Mutations in a minibinder against a bacterial YgiT-type zinc finger domain-containing protein

The starting design is a 73-residue minibinder with four helices and a short strand that pairs with the backbone of its target, a bacterial YgiT-type zinc finger domain-containing protein. All structures and binding outcomes here are computed rather than measured.

Target sequence: MKCFTCGGTMEPAQTTFFSQLKNCILIVKNVPCSKCCQCGEEYFDGNTVDRLEDLMQTAENLASELLIIEYNNNAAA

Starting binder: QHHHRAQFSARFVRLLRRQMERLAHEFGEEEFRRHFRRLRREARSLDDMRRIIEQFPPGVRRIFLEALREALQ

Here is the predicted structure of the unmutated complex.
Amino acid sequence: MKCFTCGGTMEPAQTTFFSQLKNCILIVKNVPCSKCCQCGEEYFDGNTVDRLEDLMQTAENLASELLIIEYNNNAAA
Amino acid sequence: QHHHRAQFSARFVRLLRRQMERLAHEFGEEEFRRHFRRLRREARSLDDMRRIIEQFPPGVRRIFLEALREALQ
């Protein structure tokens, strides 16, 4: 598990994912990732990308210009 | 043995999304999703990602290669 940019060691982390959608800005909090200890580059596995794609599709059905949600779909957002 | 799958940088994902929106008229969102899903399921390394992307239709291939190149800078 090496960083593609610098070859550094990766550790589990959480990050905020920003995406500009057709009619809104989506911010997903606490997205699980692997973060490079050396350069800070963040990586998602395929399952995480799958969930982000699902969240983006769901957000497009809502009437909001800005949407802030939790990765695990908690009501806190 | 292990079903090791490639990791995808957040930068790569964002770059793909930006370019896909500009080209959605040409390819359609469904076609983009199909190719990206294949990449997520099959790639096991960076070399593998490049090899799989080279098999994509030319327009789609260009988008993925540009995003990959920029993400690695």
């Amino acid at each position: 598990m090496k960083c593609f940019t610098c070859g550094g060691t990766m550790e589990p982390a959480q990050t905020t994912f920003f995406s500009q959608l057709k009619n809104c800005i989506l911010i997903v909090k606490n997205v699980p990732c692997s973060k490079c200890c050396q350069c800070g580059e963040e990586y998602f596995d395929g399952n995480t990308v799958d969930r982000l794609e699902d969240l983006m599709q769901t957000a497009e059905n809502l009437a909001s210009e800005l949407l802030i949600i939790e990765y695990n779909n908690n009501a806190a957002a | 043995q292990h079903h090791h799958r490639a990791q995808f940088s957040a930068r790569f994902v964002r770059l793909l999304r930006r370019q896909m929106e500009r080209l959605a008229h040409e390819f359609g969102e469904e076609e983009f999703r199909r190719h990206f899903r294949r990449l997520r399921r099959e790639a096991r390394s960076l070399d593998d990602m490049r090899r799989i992307i080279e098999q994509f239709p030319p327009g789609v291939r260009r988008i993925f290669l540009e995003a990959l190149r920029e993400a690695l800078q």

Binder Phe8 and Ala10 form backbone hydrogen bonds with target Phe44 and Glu42, respectively. The binder's first helix covers target Phe17 and, with the second, meets the target helix bearing Val49, Asp50, Glu53 and Met56. Binder Leu46 and Leu72 rest against target Phe4. Each candidate mutates the parent sequence, meaning the best binder so far, and is compared with it.

1. Arg33→Leu replaces a second-helix residue that lies against target Gln57. The candidate is expected to be a much weaker binder, and no reliable complex emerges. A hydrophobic side chain may suit this polar spot poorly, although the original contact hardly explains so large an effect.

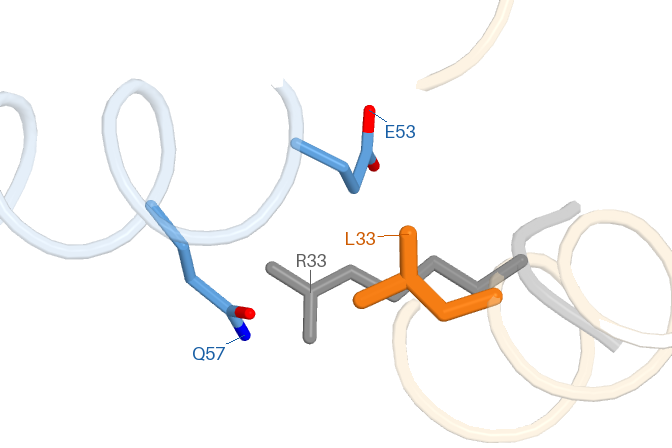
Arg33→Leu, with the old side chain in gray, the new one in orange, and target Glu53 and Gln57 in blue. Only one of the repeated predictions is pictured each time, with dashes for its possible hydrogen bonds; the text follows the consensus of the predictions, so the two can differ.

2. Arg17→Val and Phe36→Tyr are made together. In the first helix, Arg17 forms a salt bridge with target Glu53 and touches target Met56; in the second, Phe36 meets target Val49. The calculation strongly disfavors the pair. The binder's placement becomes uncertain, and neither mutation can be singled out.

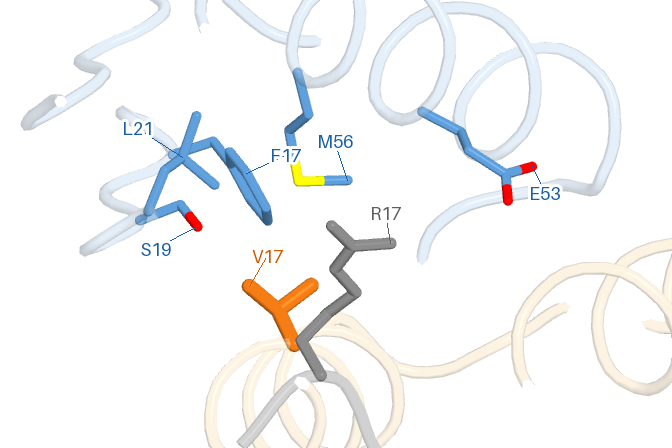
Arg17→Val near target Phe17, Leu21, Glu53 and Met56.

3. Phe8→Leu alters the strand residue whose backbone pairs with target Phe44. It is predicted to impair binding severely, leaving no dependable pose. Since leucine offers the same backbone groups, the aromatic ring probably helps to seat the strand.

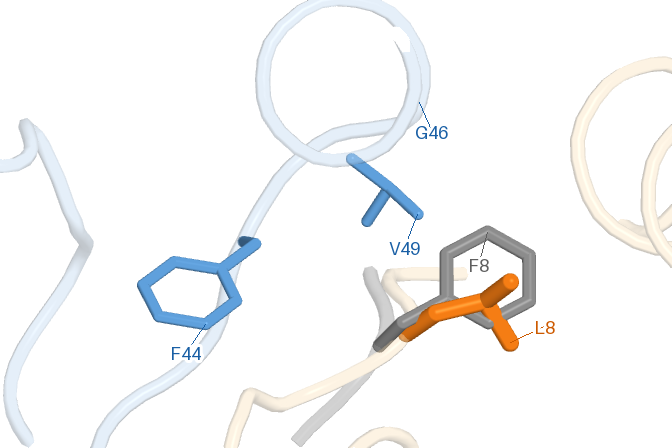
Phe8→Leu overlaid on the parent pose, with target Phe44, Gly46 and Val49.

4. Arg17→Pro replaces the partner of target Glu53 and Met56, while Leu72→Pro changes a fourth-helix contact with target Phe4. This candidate scores far below the parent sequence and cannot be placed reliably. Proline lacks the amide hydrogen used in helical hydrogen bonds, so either helix may be distorted.

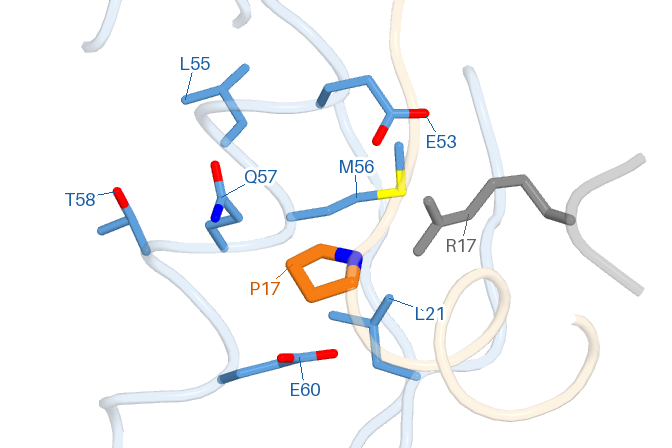
Arg17→Pro overlaid on the parent pose, with target Leu21, Glu53, Met56 and Glu60.

5. Ser9→Trp and Val13→Ile enlarge a strand residue beside target Tyr43 and a first-helix residue on target Phe17. Together they are predicted to be highly deleterious. No convincing complex is found; crowding at either site is a possible cause.

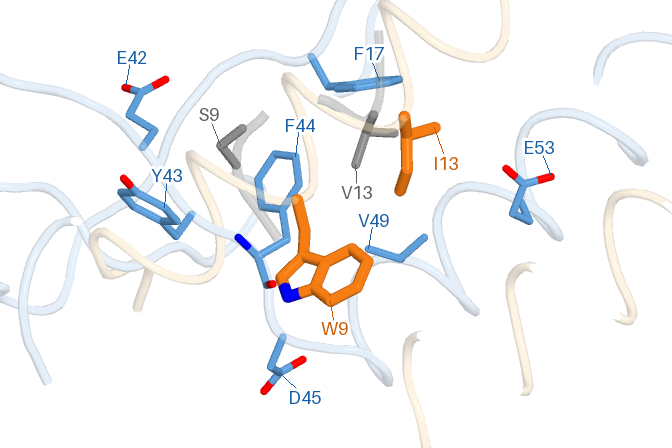
Ser9→Trp and Val13→Ile overlaid on the parent pose, with target Phe17, Tyr43, Phe44 and Val49.

6. Ser9→Thr adds a methyl group next to target Tyr43. A far weaker binder is expected, with no well-defined position on the target. Threonine retains the hydroxyl, which suggests that this site has little room for extra bulk or branching.

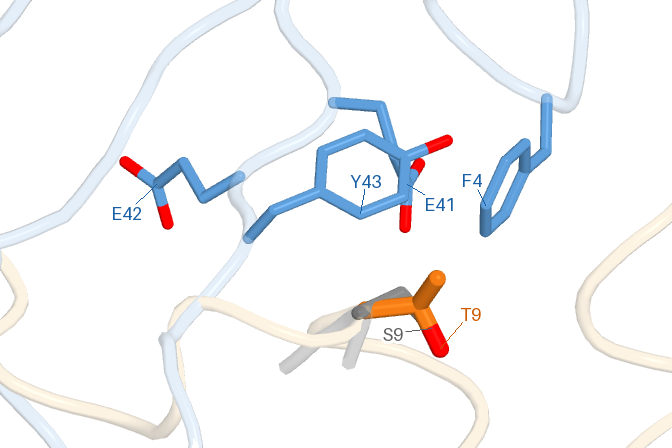
Ser9→Thr overlaid on the parent pose, with target Phe4, Glu41, Glu42 and Tyr43.

7. Phe36→Pro replaces the ring resting on target Val49. The mutation is disfavored by the calculation, and the binding geometry is unresolved. Proline likely both sacrifices hydrophobic contact and disturbs the second helix.

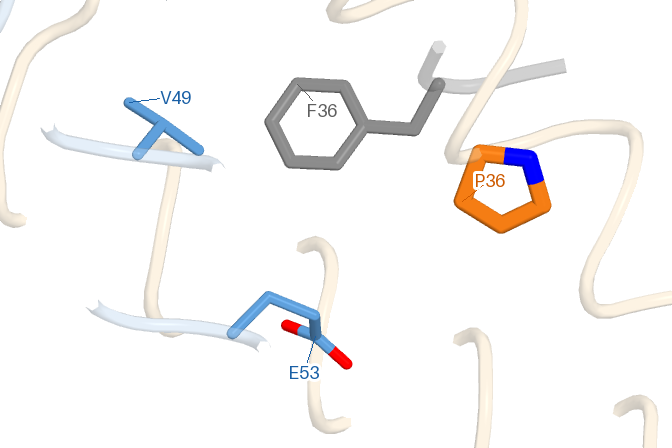
Phe36→Pro with target Val49 and Glu53.

8. Phe36→Trp changes the same contact with target Val49. It is predicted to improve binding and enters the parent sequence. Trp36 stays on target Val49 and adds a hydrogen bond to target Glu53, while binder Arg33 trades target Gln57 for a salt bridge with target Glu60. The indole plausibly suits this mixed surface by combining a nonpolar face with a hydrogen-bond donor.

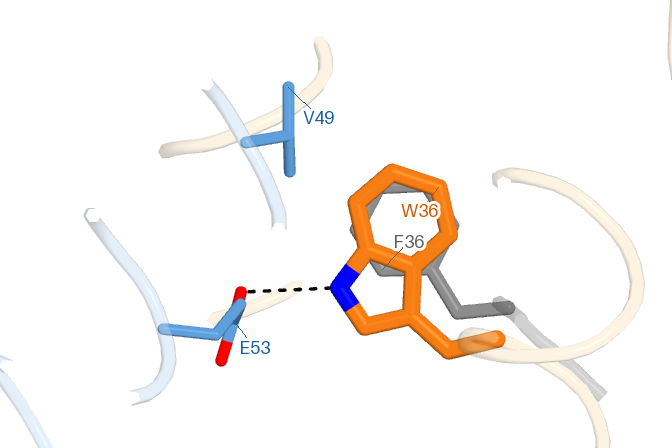
Phe36→Trp with target Val49 and Glu53.

9. Met20→Arg affects a first-helix residue with no persistent target contact. The candidate scores above the parent sequence and replaces it. Arg20 forms a salt bridge with target Glu53, against which binder Trp36 now also packs. Binder Arg33 loses its bridge to target Glu60, but binder Glu29 also ceases to lie near that like charge. Better charge pairing with the acidic target helix is the likely benefit.

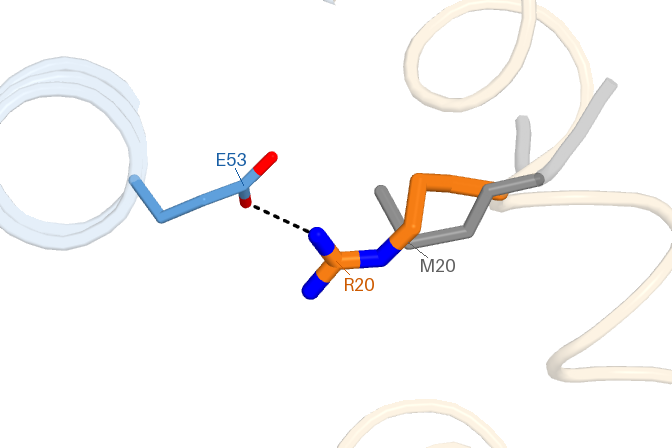
Met20→Arg with target Glu53.

10. Arg17→Glu reverses the charge of a residue that now bridges target Glu53 and Glu60 and touches target Leu21 and Met56. The mutation is predicted to be roughly neutral and is not kept. Glu17 retains contact with target Met56 but loses the bridges and sits near the negative charge of target Glu53. These contacts do not explain the tolerance.

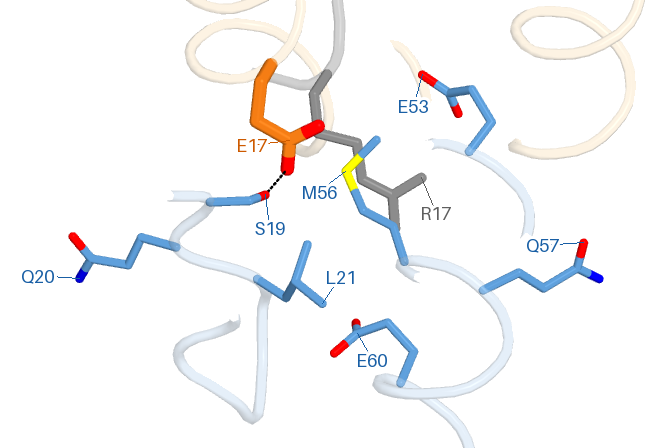
Arg17→Glu near target Leu21, Glu53, Met56 and Glu60.

11. Gln7→Leu changes a strand residue touching target Met1, Tyr43 and Asp45, and Arg17→Lys changes the partner of target Glu53 and Glu60. The calculation favors the pair, and both are carried forward. Leu7 packs against target Phe4 and makes a backbone hydrogen bond with target Phe44, while binder Ala6 and Phe8 gain contacts with target Tyr43 and Asp45, respectively. Lys17 keeps contact with target Met56 and the bridge to target Glu60. Closer strand pairing may be responsible, though the mutations are not tested separately.

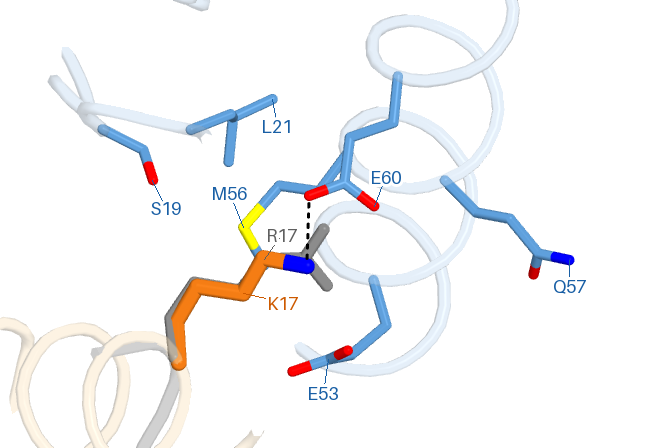
Arg17→Lys near target Leu21, Glu53, Met56 and Glu60.

12. Ala10→Phe is combined with Trp36→Tyr. Ala10, at the start of the first helix, contacts target Glu42 and Phe44, and Trp36 spans target Val49 and Glu53. The combination is predicted to impair binding greatly. Phe10 adds contacts with target Thr15 and Phe17, whereas Tyr36 leaves target Val49 and touches target Glu53 without a hydrogen bond. Those losses, or strain from the bulk at position 10, may outweigh the added packing.

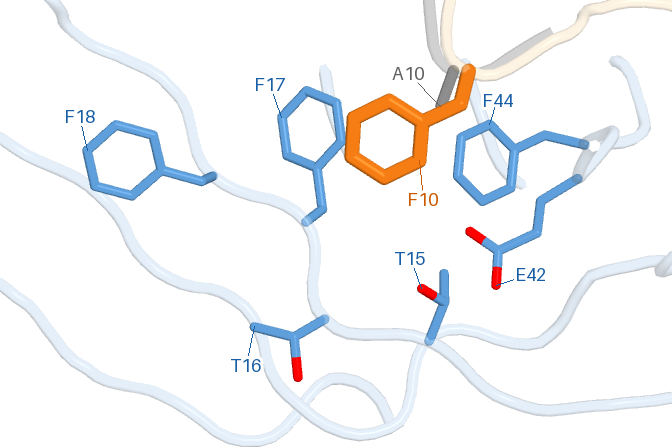
Ala10→Phe near target Thr15, Phe17, Glu42 and Phe44.

13. Phe8→Ile and Leu72→Arg alter, respectively, the strand residue lying along target Phe44, Asp45, Gly46 and Val49, and a contact with target Phe4. The result scores far below the parent sequence. Ile8 keeps its backbone bond but loses target Asp45 and Gly46, and Arg72 only grazes target Phe4 and Thr5. Binder Leu7 also gives up target Phe4 and its bond to target Phe44. Either mutation could be loosening this hydrophobic cluster.

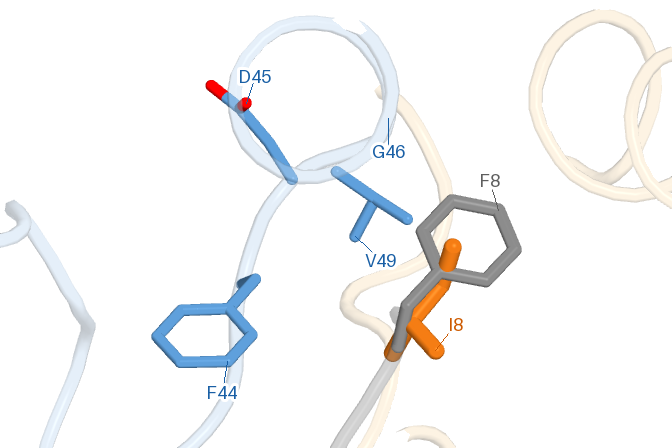
Phe8→Ile with target Phe44, Asp45, Gly46 and Val49.

14. Leu7→Glu puts a charge on the residue that meets target Phe4 and pairs with target Phe44. It is predicted to be strongly deleterious. Glu7 lies instead against target Met1, Tyr43 and Asp45, and binder Leu46 also loses target Phe4. A nonpolar side chain here appears to hold the strand in its favored arrangement.

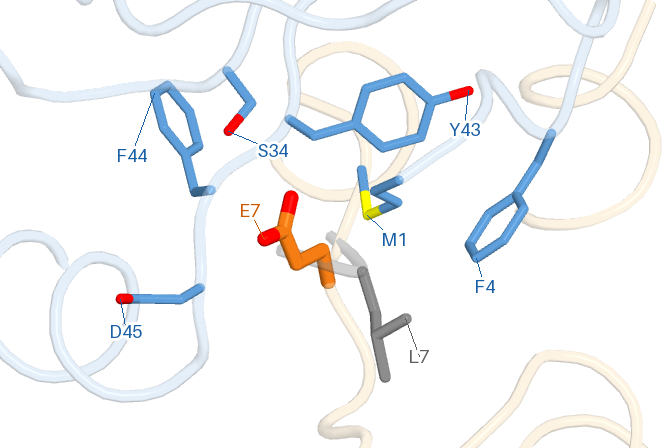
Leu7→Glu near target Met1, Phe4, Tyr43, Phe44 and Asp45.

15. Leu7→Gln restores the original residue at the contact with target Phe4, and Arg20→Glu reverses the charge facing target Glu53. The candidate is expected to be a weaker binder. Gln7 returns to target Tyr43 and Asp45, Glu20 finds no lasting partner, and binder Lys17 loses its bridge to target Glu60. Lost packing and lost charge pairing may both contribute.

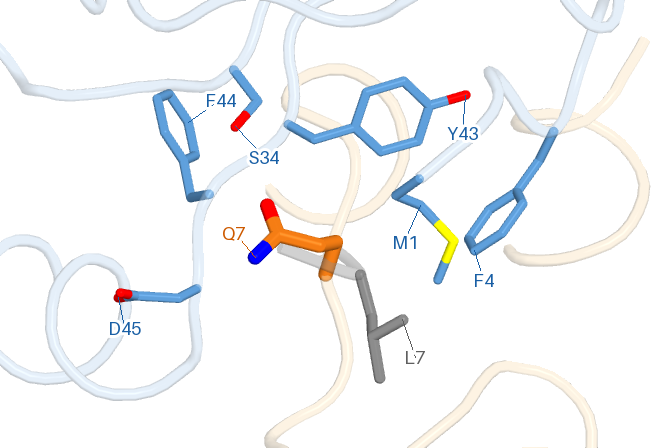
Leu7→Gln near target Phe4, Tyr43, Phe44 and Asp45.

16. Arg11→Lys exchanges a first-helix residue that just brushes target Glu41. It scores about level with the parent sequence, which is retained. Lys11 makes the same marginal contact, consistent with a peripheral site that accepts either basic residue.

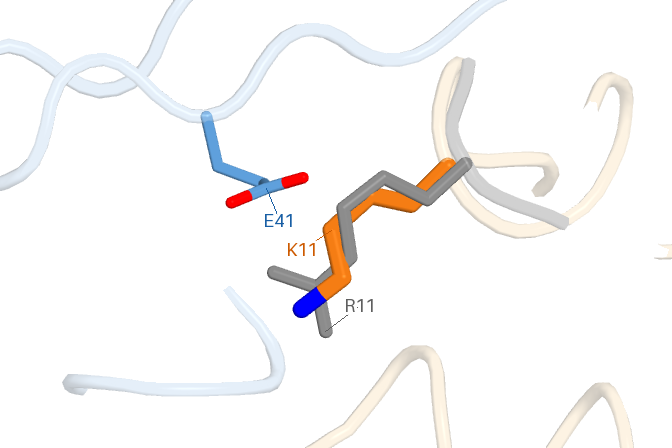
Arg11→Lys with target Glu41.

17. Leu46→Val shortens a third-helix side chain on target Phe4. The mutation is predicted to impair binding. Val46 still reaches that ring, so the contacts give no clear explanation; a looser fit or valine's lower helix propensity might be involved.

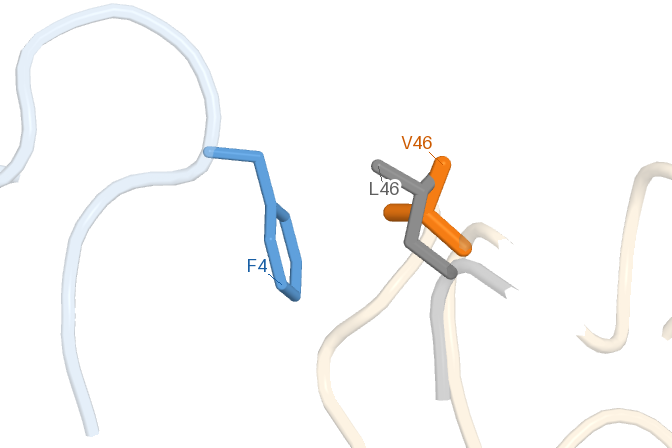
Leu46→Val with target Phe4.

18. Glu21→Gln and Ala67→Ser change a first-helix residue that skims target Lys22 and a fourth-helix residue without sustained target contact. The pair is predicted to be beneficial and is kept. Gln21 rests on target Leu21 and hydrogen-bonds to target Glu60, while Ser67 gains no partner. A neutral amide probably suits that acidic neighbor better than a carboxylate does, although a contribution from Ser67 cannot be excluded.

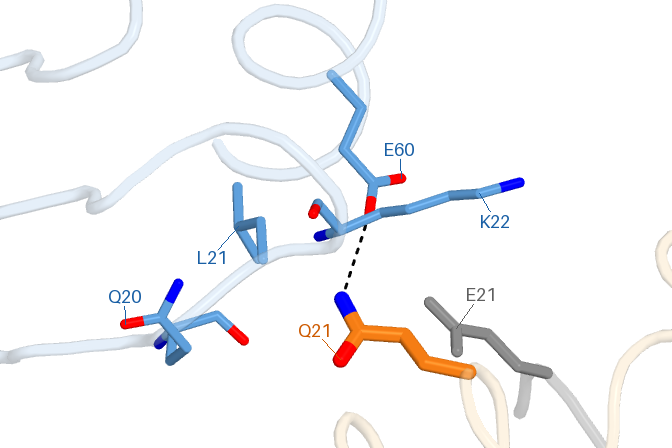
Glu21→Gln with target Gln20, Leu21, Lys22 and Glu60.

The best design overall is candidate 18, which carries Gln7→Leu, Arg17→Lys, Met20→Arg, Glu21→Gln, Phe36→Trp and Ala67→Ser. It is expected to be a much stronger binder than the starting design, and its interface is modelled with confidence.

Final binder: QHHHRALFSARFVRLLKRQRQRLAHEFGEEEFRRHWRRLRREARSLDDMRRIIEQFPPGVRRIFLESLREALQ

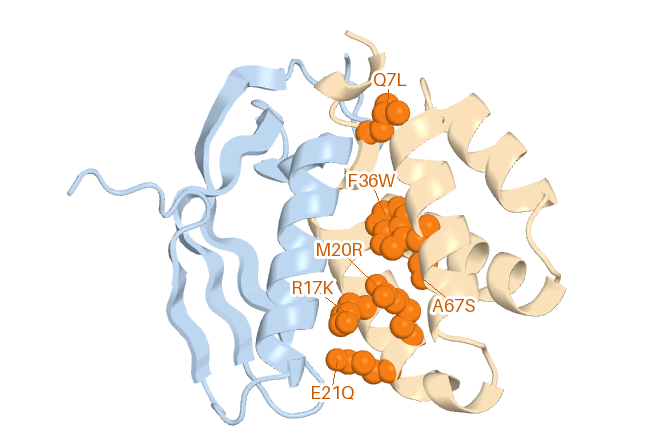
The whole final complex, with the target in pale blue, the binder in pale orange, and side chains that differ from the start as orange spheres.

The predictions favor a binder that pairs its backbone with target Glu42 and Phe44, using leucine at binder position 7, phenylalanine at 8, serine at 9 and, less certainly, a small residue at 10. Binder Leu7, Leu46 and Leu72 form a nonpolar cluster around target Phe4. Binder Val13 and Arg14 cover target Phe17, and binder Arg40 bridges target Asp50, although none of these three is mutated alone.

Along the acidic target helix, the calculation prefers positive charges and hydrogen-bond donors. Binder Trp36 serves both target Val49 and Glu53, and binder Arg20 pairs with the same glutamate. Binder Lys17 and Gln21 engage target Glu60, though each arrives with another mutation and position 17 tolerates a charge reversal.

The predictions argue against proline in the binder's helices, a negative charge at position 7, an aliphatic residue at 8, extra bulk at 9 and leucine at 33. Even conservative mutations, such as Ser9→Thr and Leu46→Val, are predicted to weaken binding.